# Fitting a helical minibinder to a Clostridium baratii DUF3806 protein

This site on the DUF3806 domain-containing protein of Clostridium baratii mixes exposed hydrophobic side chains with amides and charges of both signs. A binder has to cover greasy surface without leaving polar groups cut off from water and short of a partner.

The target sequence is: MVEKVIERFNKAEQKEVKTTEDNLQLQMIAFAIQTKRKLENAIDEDIDFSIKSLGHIDEFLESLHKEYIREGSNFDDDLHTGICFRVGAYIGETIRNMIDVNWAMGEDGIPCLEFKSNDGMWNSFPIRKVAKRLSNGEEDNIQGFAITTLEYAKEYV

The starting minibinder, 64 residues long, is: MTIEELADALLARLDGLSFSTTGDEMAQAVYDFIDENGLDDEQLKELIKVLKERIRESIEAVSQ

All structures and outcomes here come from comparing computed models, not from measurement. Each design mutates the running best, initially the starting minibinder, and is compared with it. Residues belong to the binder unless marked as the target's.

## Design 1: Leu51 to Gln

With Leu51 changed to Gln in helix 3, the binder is predicted to bind more weakly. Both side chains lie against target Ile29 and Ile33, so the likely cost is placing a polar amide on hydrocarbon that offers no hydrogen bonds. Leu51 stays.

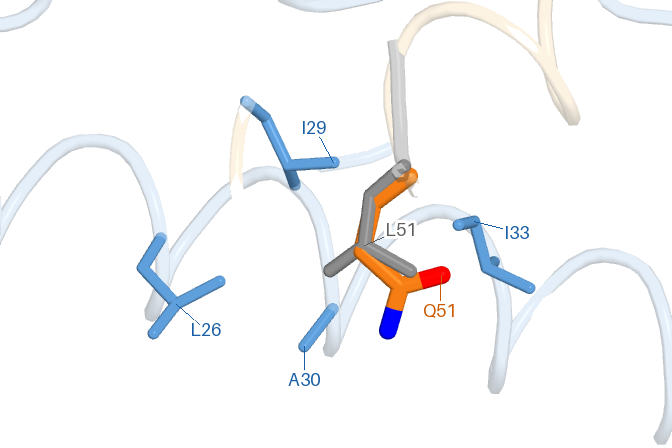
Leu51 to Gln, with the old side chain gray, the new one orange, and target Leu26, Ile29, Ala30 and Ile33 blue. Throughout, dashed lines are the polar contacts of just the one model drawn; the text follows the consensus of the predictions, so the two can differ.

## Design 2: Leu11 to Gly, Ser20 to Glu, Tyr31 to His

Mutating Leu11 to Gly, Ser20 to Glu and Tyr31 to His weakens predicted binding. In helix 1, glycine gives up leucine's packing against target Ile33 and Arg37. Glu20, in the loop, reaches target Leu79 but brings its charge near target Asp76, while His31, in helix 2, loses a hydrogen bond to target Thr19. Any of these could hurt, and none is kept.

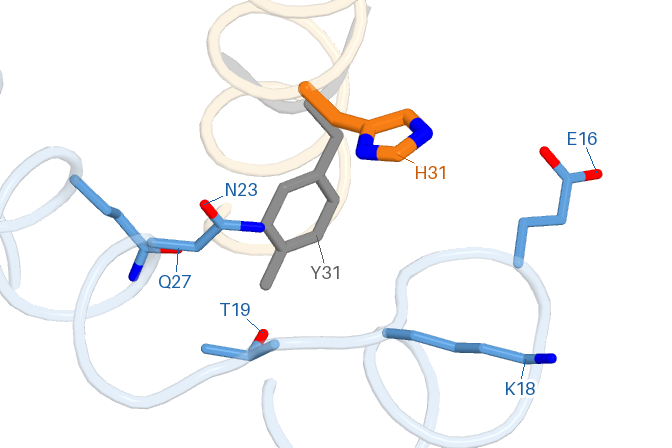
Tyr31 to His, with target Thr19, Asn23 and Gln27.

## Design 3: Asp15 to Ser

Replacing Asp15 with Ser in helix 1 gives a design predicted to bind more weakly. Aspartate forms a salt bridge with target Arg37 and a backbone hydrogen bond with target Lys38, whereas serine only grazes that lysine. The lost charge pair probably matters, and Asp15 remains.

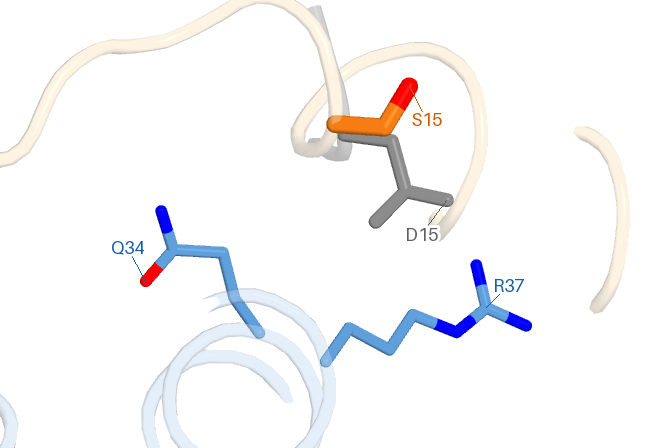
Asp15 to Ser, beside target Gln34 and Arg37.

## Design 4: Asp15 to Asn, Ile34 to Val, Ser58 to Phe

The design combining Asp15 to Asn, Ile34 to Val and Ser58 to Phe is predicted to bind much more weakly and is dropped. The original residues engage target Arg37, Leu26 and Lys36 through a salt bridge, packing and a hydrogen bond, respectively. The mutant cannot be placed reliably on the target, so its contacts offer no explanation.

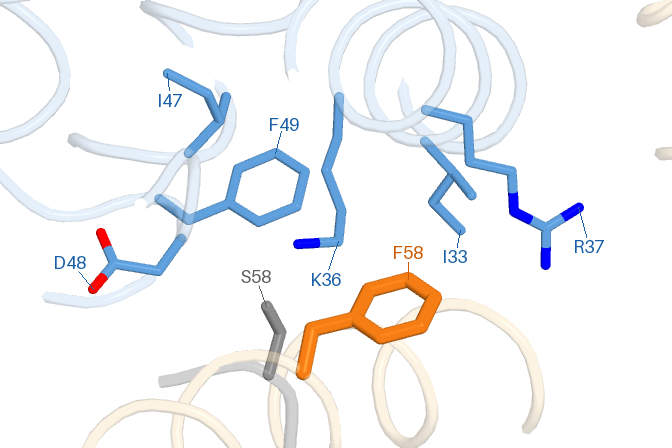
Ser58 to Phe, with target Lys36, Asp48 and Phe49.

## Design 5: Leu14 to Glu, Met26 to Tyr

Predicted binding is weaker when Leu14 becomes Glu and Met26 becomes Tyr, so both are discarded. Glu14 in helix 1 touches target Phe31 but gives up target Ala30. Tyr26 in helix 2 gains target Gln27 and Phe85 while leaving target Arg86, which also loses its backbone hydrogen bonds with the binder's loop. Either the new charge or the bulky ring may be shifting the fit.

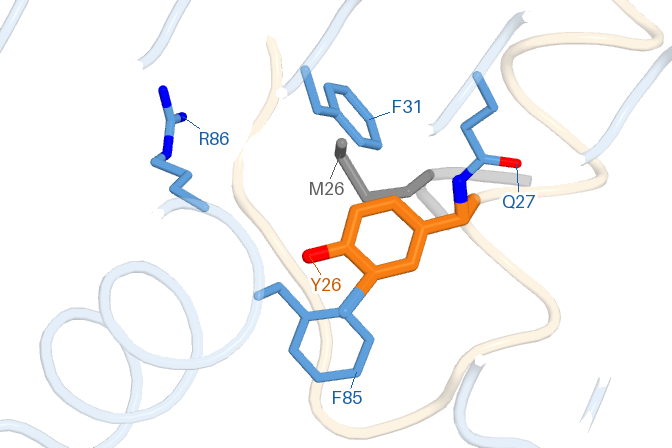
Met26 to Tyr, with the old binder overlaid on the new pose, among target Gln27, Phe31, Phe85 and Arg86.

## Design 6: Leu11 to Val, Asp15 to Asn

After Leu11 to Val and Asp15 to Asn, the binder is predicted to bind far more weakly. Valine still meets target Ile33 and Arg37. Asparagine preserves aspartate's contacts except the salt bridge, and farther away Lys52 loses its bridge to target Glu93. This again suggests that charge at position 15 matters, though the shorter valine may contribute. Neither is retained.

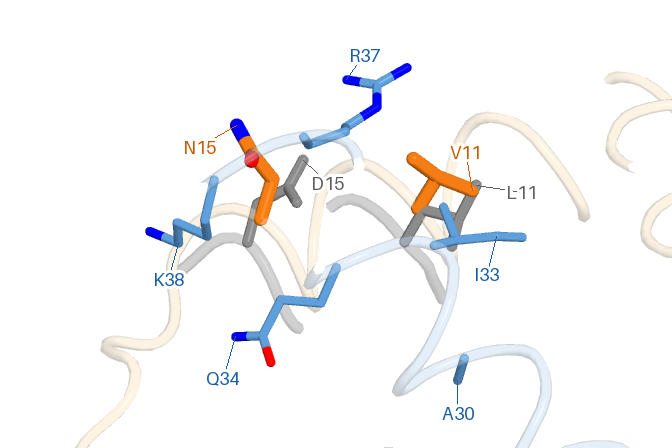
Asp15 to Asn and Leu11 to Val, with target Ile33, Arg37 and Lys38.

## Design 7: Leu47 to Phe

Leu47 to Phe, in helix 3, sharply weakens predicted binding. Leucine rests against target Leu26, and an aromatic ring may be too large for that space, but the mutant complex is too uncertain to confirm this. Leu47 stays.

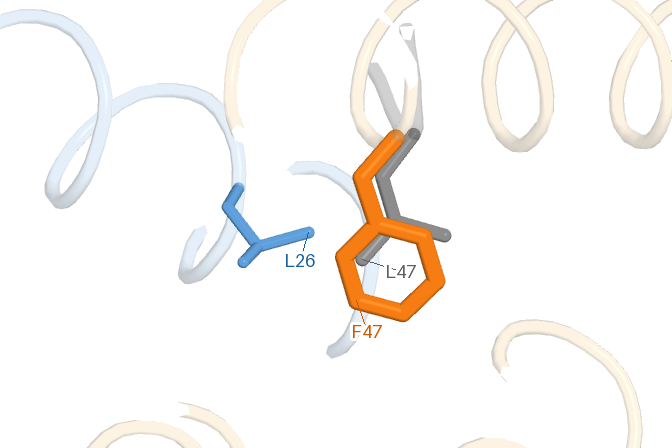
Leu47 to Phe, next to target Leu26.

## Design 8: Tyr31 to Asp, Ile34 to Tyr

With Tyr31 changed to Asp and Ile34 to Tyr, the design is predicted to bind more weakly. Helix 2 loses the hydrogen bond to target Thr19 and isoleucine's contact with target Leu26, and both new residues merely brush the surface. Contacts gained elsewhere apparently do not compensate, and the running best stands.

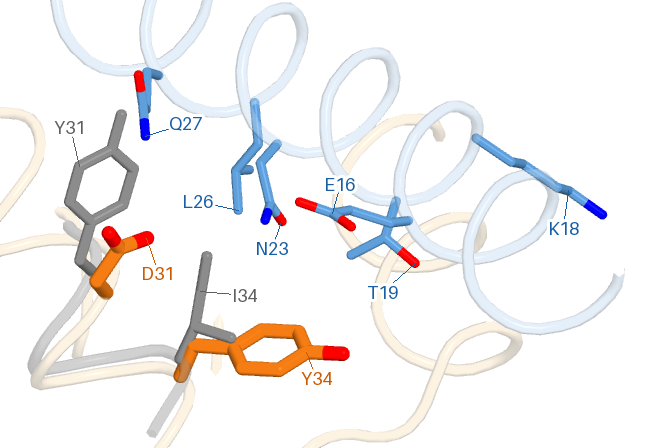
Tyr31 to Asp and Ile34 to Tyr, with target Thr19, Asn23, Leu26 and Gln27.

## Design 9: Ala27 to Met

With Ala27 changed to Met in helix 2, the binder is predicted to bind more tightly. Alanine hardly reaches target Gln27 and Phe31. Methionine lies against both and adds a backbone hydrogen bond with that glutamine, while Tyr31 settles onto target Asn23 and Gln27. The long, flexible side chain seems to fill unused space. This becomes the running best.

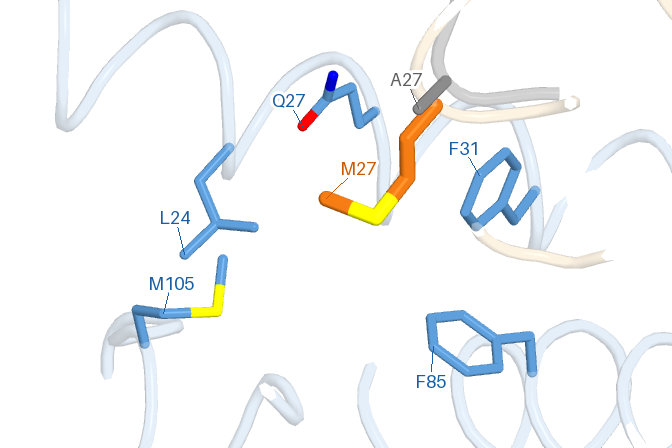
Ala27 to Met, among target Gln27, Phe31 and Phe85.

## Design 10: Thr21 to Lys, Val30 to Lys, Lys52 to Arg

Together, Thr21 to Lys, Val30 to Lys and Lys52 to Arg make predicted binding much weaker and are rejected. Position 21 keeps its backbone hydrogen bond to target Arg86, but Lys30 loses valine's contact with target Leu26, and nearby Met27 leaves target Phe31. Arg52 lacks the salt bridge to target Glu93 yet remains near the positive target Arg96. Disturbed packing and repulsion are both plausible causes.

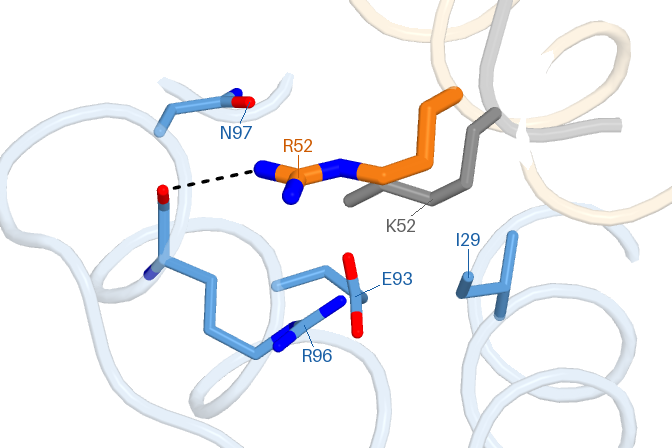
Lys52 to Arg, with target Ile29, Glu93 and Arg96.

## Design 11: Asp15 to Glu, Asp41 to Met

The design carrying Asp15 to Glu and Asp41 to Met is predicted to bind far more weakly. Glutamate keeps the charge but misses the salt bridge to target Arg37, suggesting that length matters too. Met41, in helix 3, also loses a hydrogen bond to target Thr19, so the effects cannot be separated. Both aspartates stay.

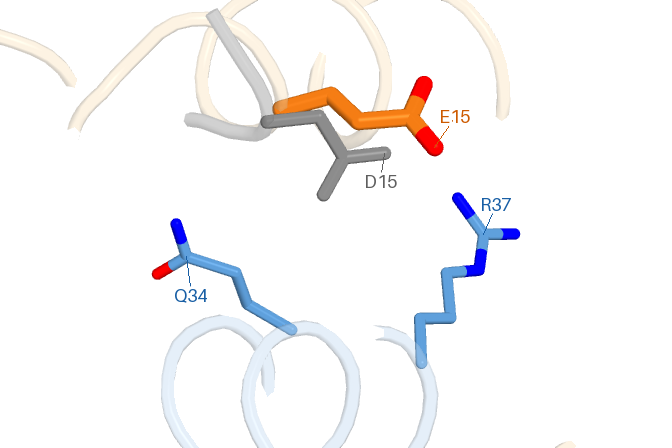
Asp15 to Glu, beside target Gln34 and Arg37.

## Design 12: Ile55 to Val

Ile55 to Val, in helix 3, leaves predicted binding about the same. Valine no longer reaches target Glu93 but still covers target Ile33 and Phe49, which may be the contacts that count. The running best keeps isoleucine.

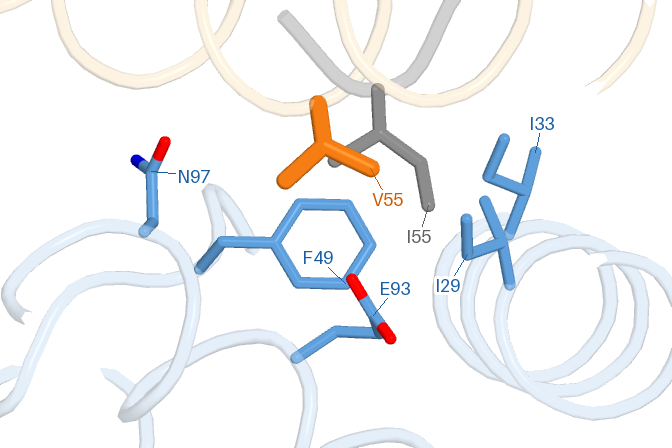
Ile55 to Val, with target Ile33, Phe49 and Glu93.

## Design 13: Leu10 to Ile, Val30 to Ile, Leu51 to Thr

Much weaker binding is predicted for Leu10 to Ile, Val30 to Ile and Leu51 to Thr, and all are dropped. The original residues, one from each helix, together cover target Leu26, Gln27, Ile29 and Ile33. No dependable arrangement emerges for the mutant. A penalty for polarity at position 51 would agree with design 1, but the other mutations may share the blame.

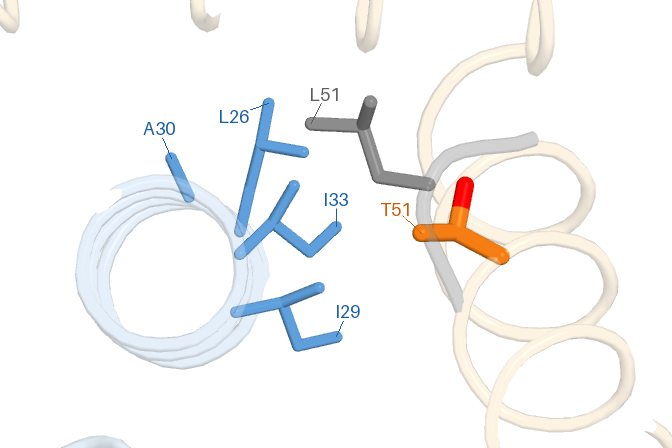
Leu51 to Thr, with target Leu26, Ile29, Ala30 and Ile33.

## Design 14: Leu11 to Ile, Met26 to Glu

When Leu11 becomes Ile and Met26 becomes Glu, the design is predicted to bind about as tightly as the running best. Isoleucine preserves contact with target Ile33 and Arg37. Glu26 exchanges packing against target Phe31 for a salt bridge with target Arg86, possibly an even trade. Neither is carried forward.

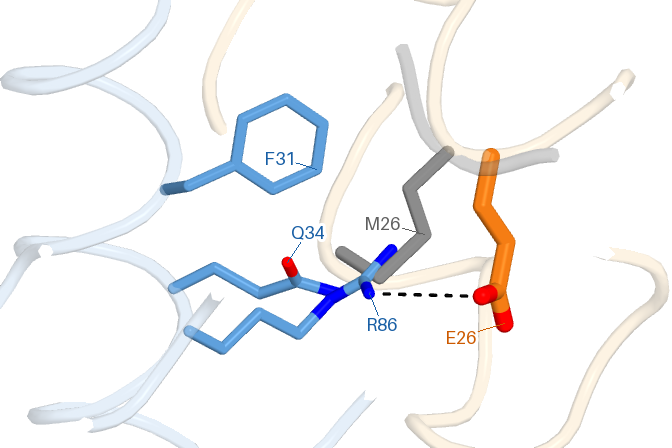
Met26 to Glu, with target Phe31, Gln34 and Arg86.

## Design 15: Leu11 to Glu

Leu11 to Glu alone weakens predicted binding. Glutamate still touches target Ile33 and gains a salt bridge with target Arg37, while Tyr31 slips off target Asn23 and Gln27. The ion pair probably fails to repay the cost of stripping water from a charge beside hydrophobic surface. Leu11 remains.

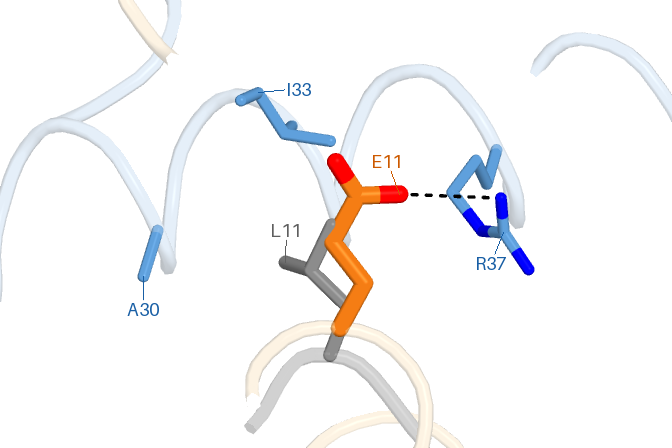
Leu11 to Glu, with target Ala30, Ile33 and Arg37.

## Design 16: Tyr31 to Phe, Asp41 to Asn

Predicted binding is essentially unchanged by Tyr31 to Phe and Asp41 to Asn, which are not adopted. The ring sits more loosely against target Asn23 and Gln27, and Asn41 preserves the hydrogen bond to target Thr19. Neither the tyrosine hydroxyl nor this aspartate's charge appears essential.

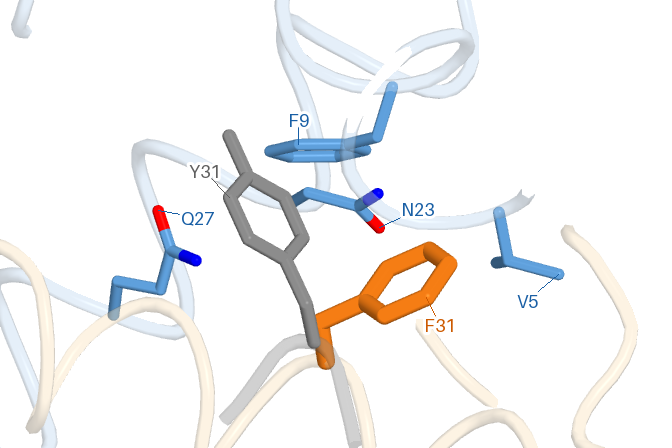
Tyr31 to Phe, with target Val5, Phe9, Asn23 and Gln27.

## Design 17: Ser20 to Asn, Tyr31 to Leu

Mutating Ser20 to Asn and Tyr31 to Leu yields a design predicted to bind more tightly. Asn20 leans on target Leu79, which serine only skims. Leu31 keeps contact with target Asn23 but not target Gln27. A better seated loop or a better fitting side chain in helix 2 could explain the gain, and both mutations join the running best.

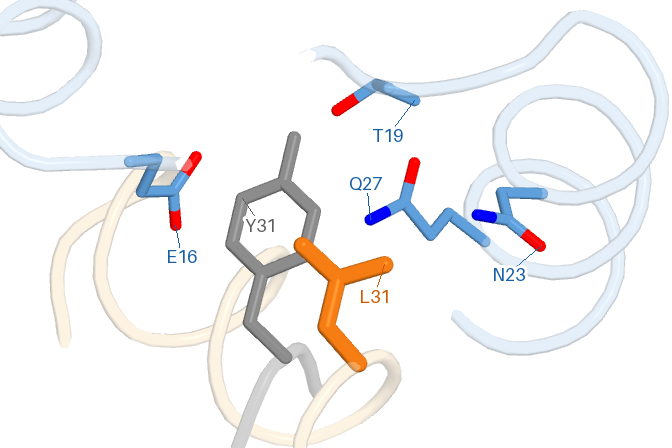
Tyr31 to Leu, with target Thr19, Asn23 and Gln27.

## Design 18: Thr22 to Ser, Ala29 to Thr, Lys45 to Arg

Tighter binding is predicted for Thr22 to Ser, Ala29 to Thr and Lys45 to Arg, and all are kept. Their own contacts do not explain it: Ser22 meets target Asp78 as threonine does, position 29 has no stable partner, and Arg45 loses lysine's salt bridge to target Asp22. The benefit may be indirect, since Leu10 and Leu11 now reach target Ala30 and Leu14 reaches target Phe31.

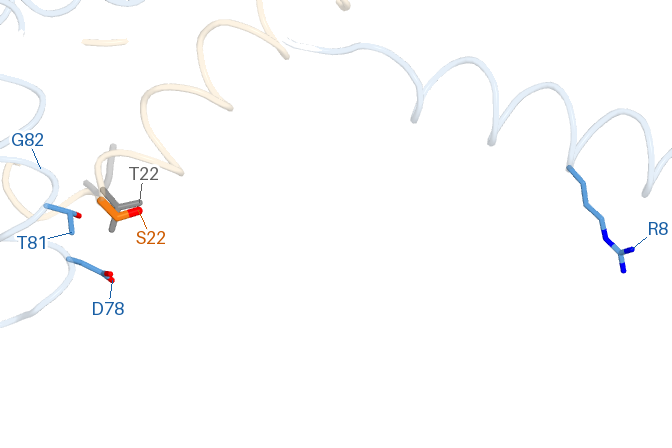
Thr22 to Ser, with target Asp78, Thr81 and Gly82.

## The best design

Design 18 is the best overall and is predicted to bind much more tightly than the start, with a confidently modelled interface. It carries Ser20 to Asn, Thr22 to Ser, Ala27 to Met, Ala29 to Thr, Tyr31 to Leu and Lys45 to Arg.

Its sequence is: MTIEELADALLARLDGLSFNTSGDEMMQTVLDFIDENGLDDEQLRELIKVLKERIRESIEAVSQ

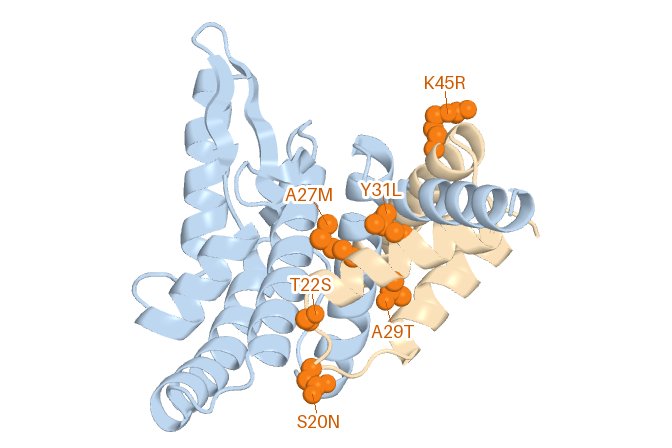
The final complex, with the target pale blue, the binder pale orange and the mutated side chains as orange spheres.

## What this target wants from a binder

The predictions favor an aliphatic face over target Leu26, Ile29, Ala30 and Ile33, supplied by binder Leu10, Leu11, Leu14, Val30, Ile34, Leu47, Ile48, Leu51 and Ile55, with valine tolerated at 55. They also favor a long hydrophobic side chain at position 27, reaching target Gln27, Phe31 and Phe85. Methionine there is the only gain traced to a single mutation.

Among polar contacts, the models prefer aspartate at position 15, paired with target Arg37. The best design also keeps Lys52 paired with target Glu93 and a backbone hydrogen bond from Phe19 to target Arg86. Asn20 and Leu31 are favored as a pair.

The clearest things to avoid are a polar residue at 51, an acid at 11, an aromatic ring at 47 and the loss of Asp15. Charges at 14 and 30 are suspect, though seen only alongside other mutations. On this surface, an added salt bridge does not by itself promise tighter predicted binding.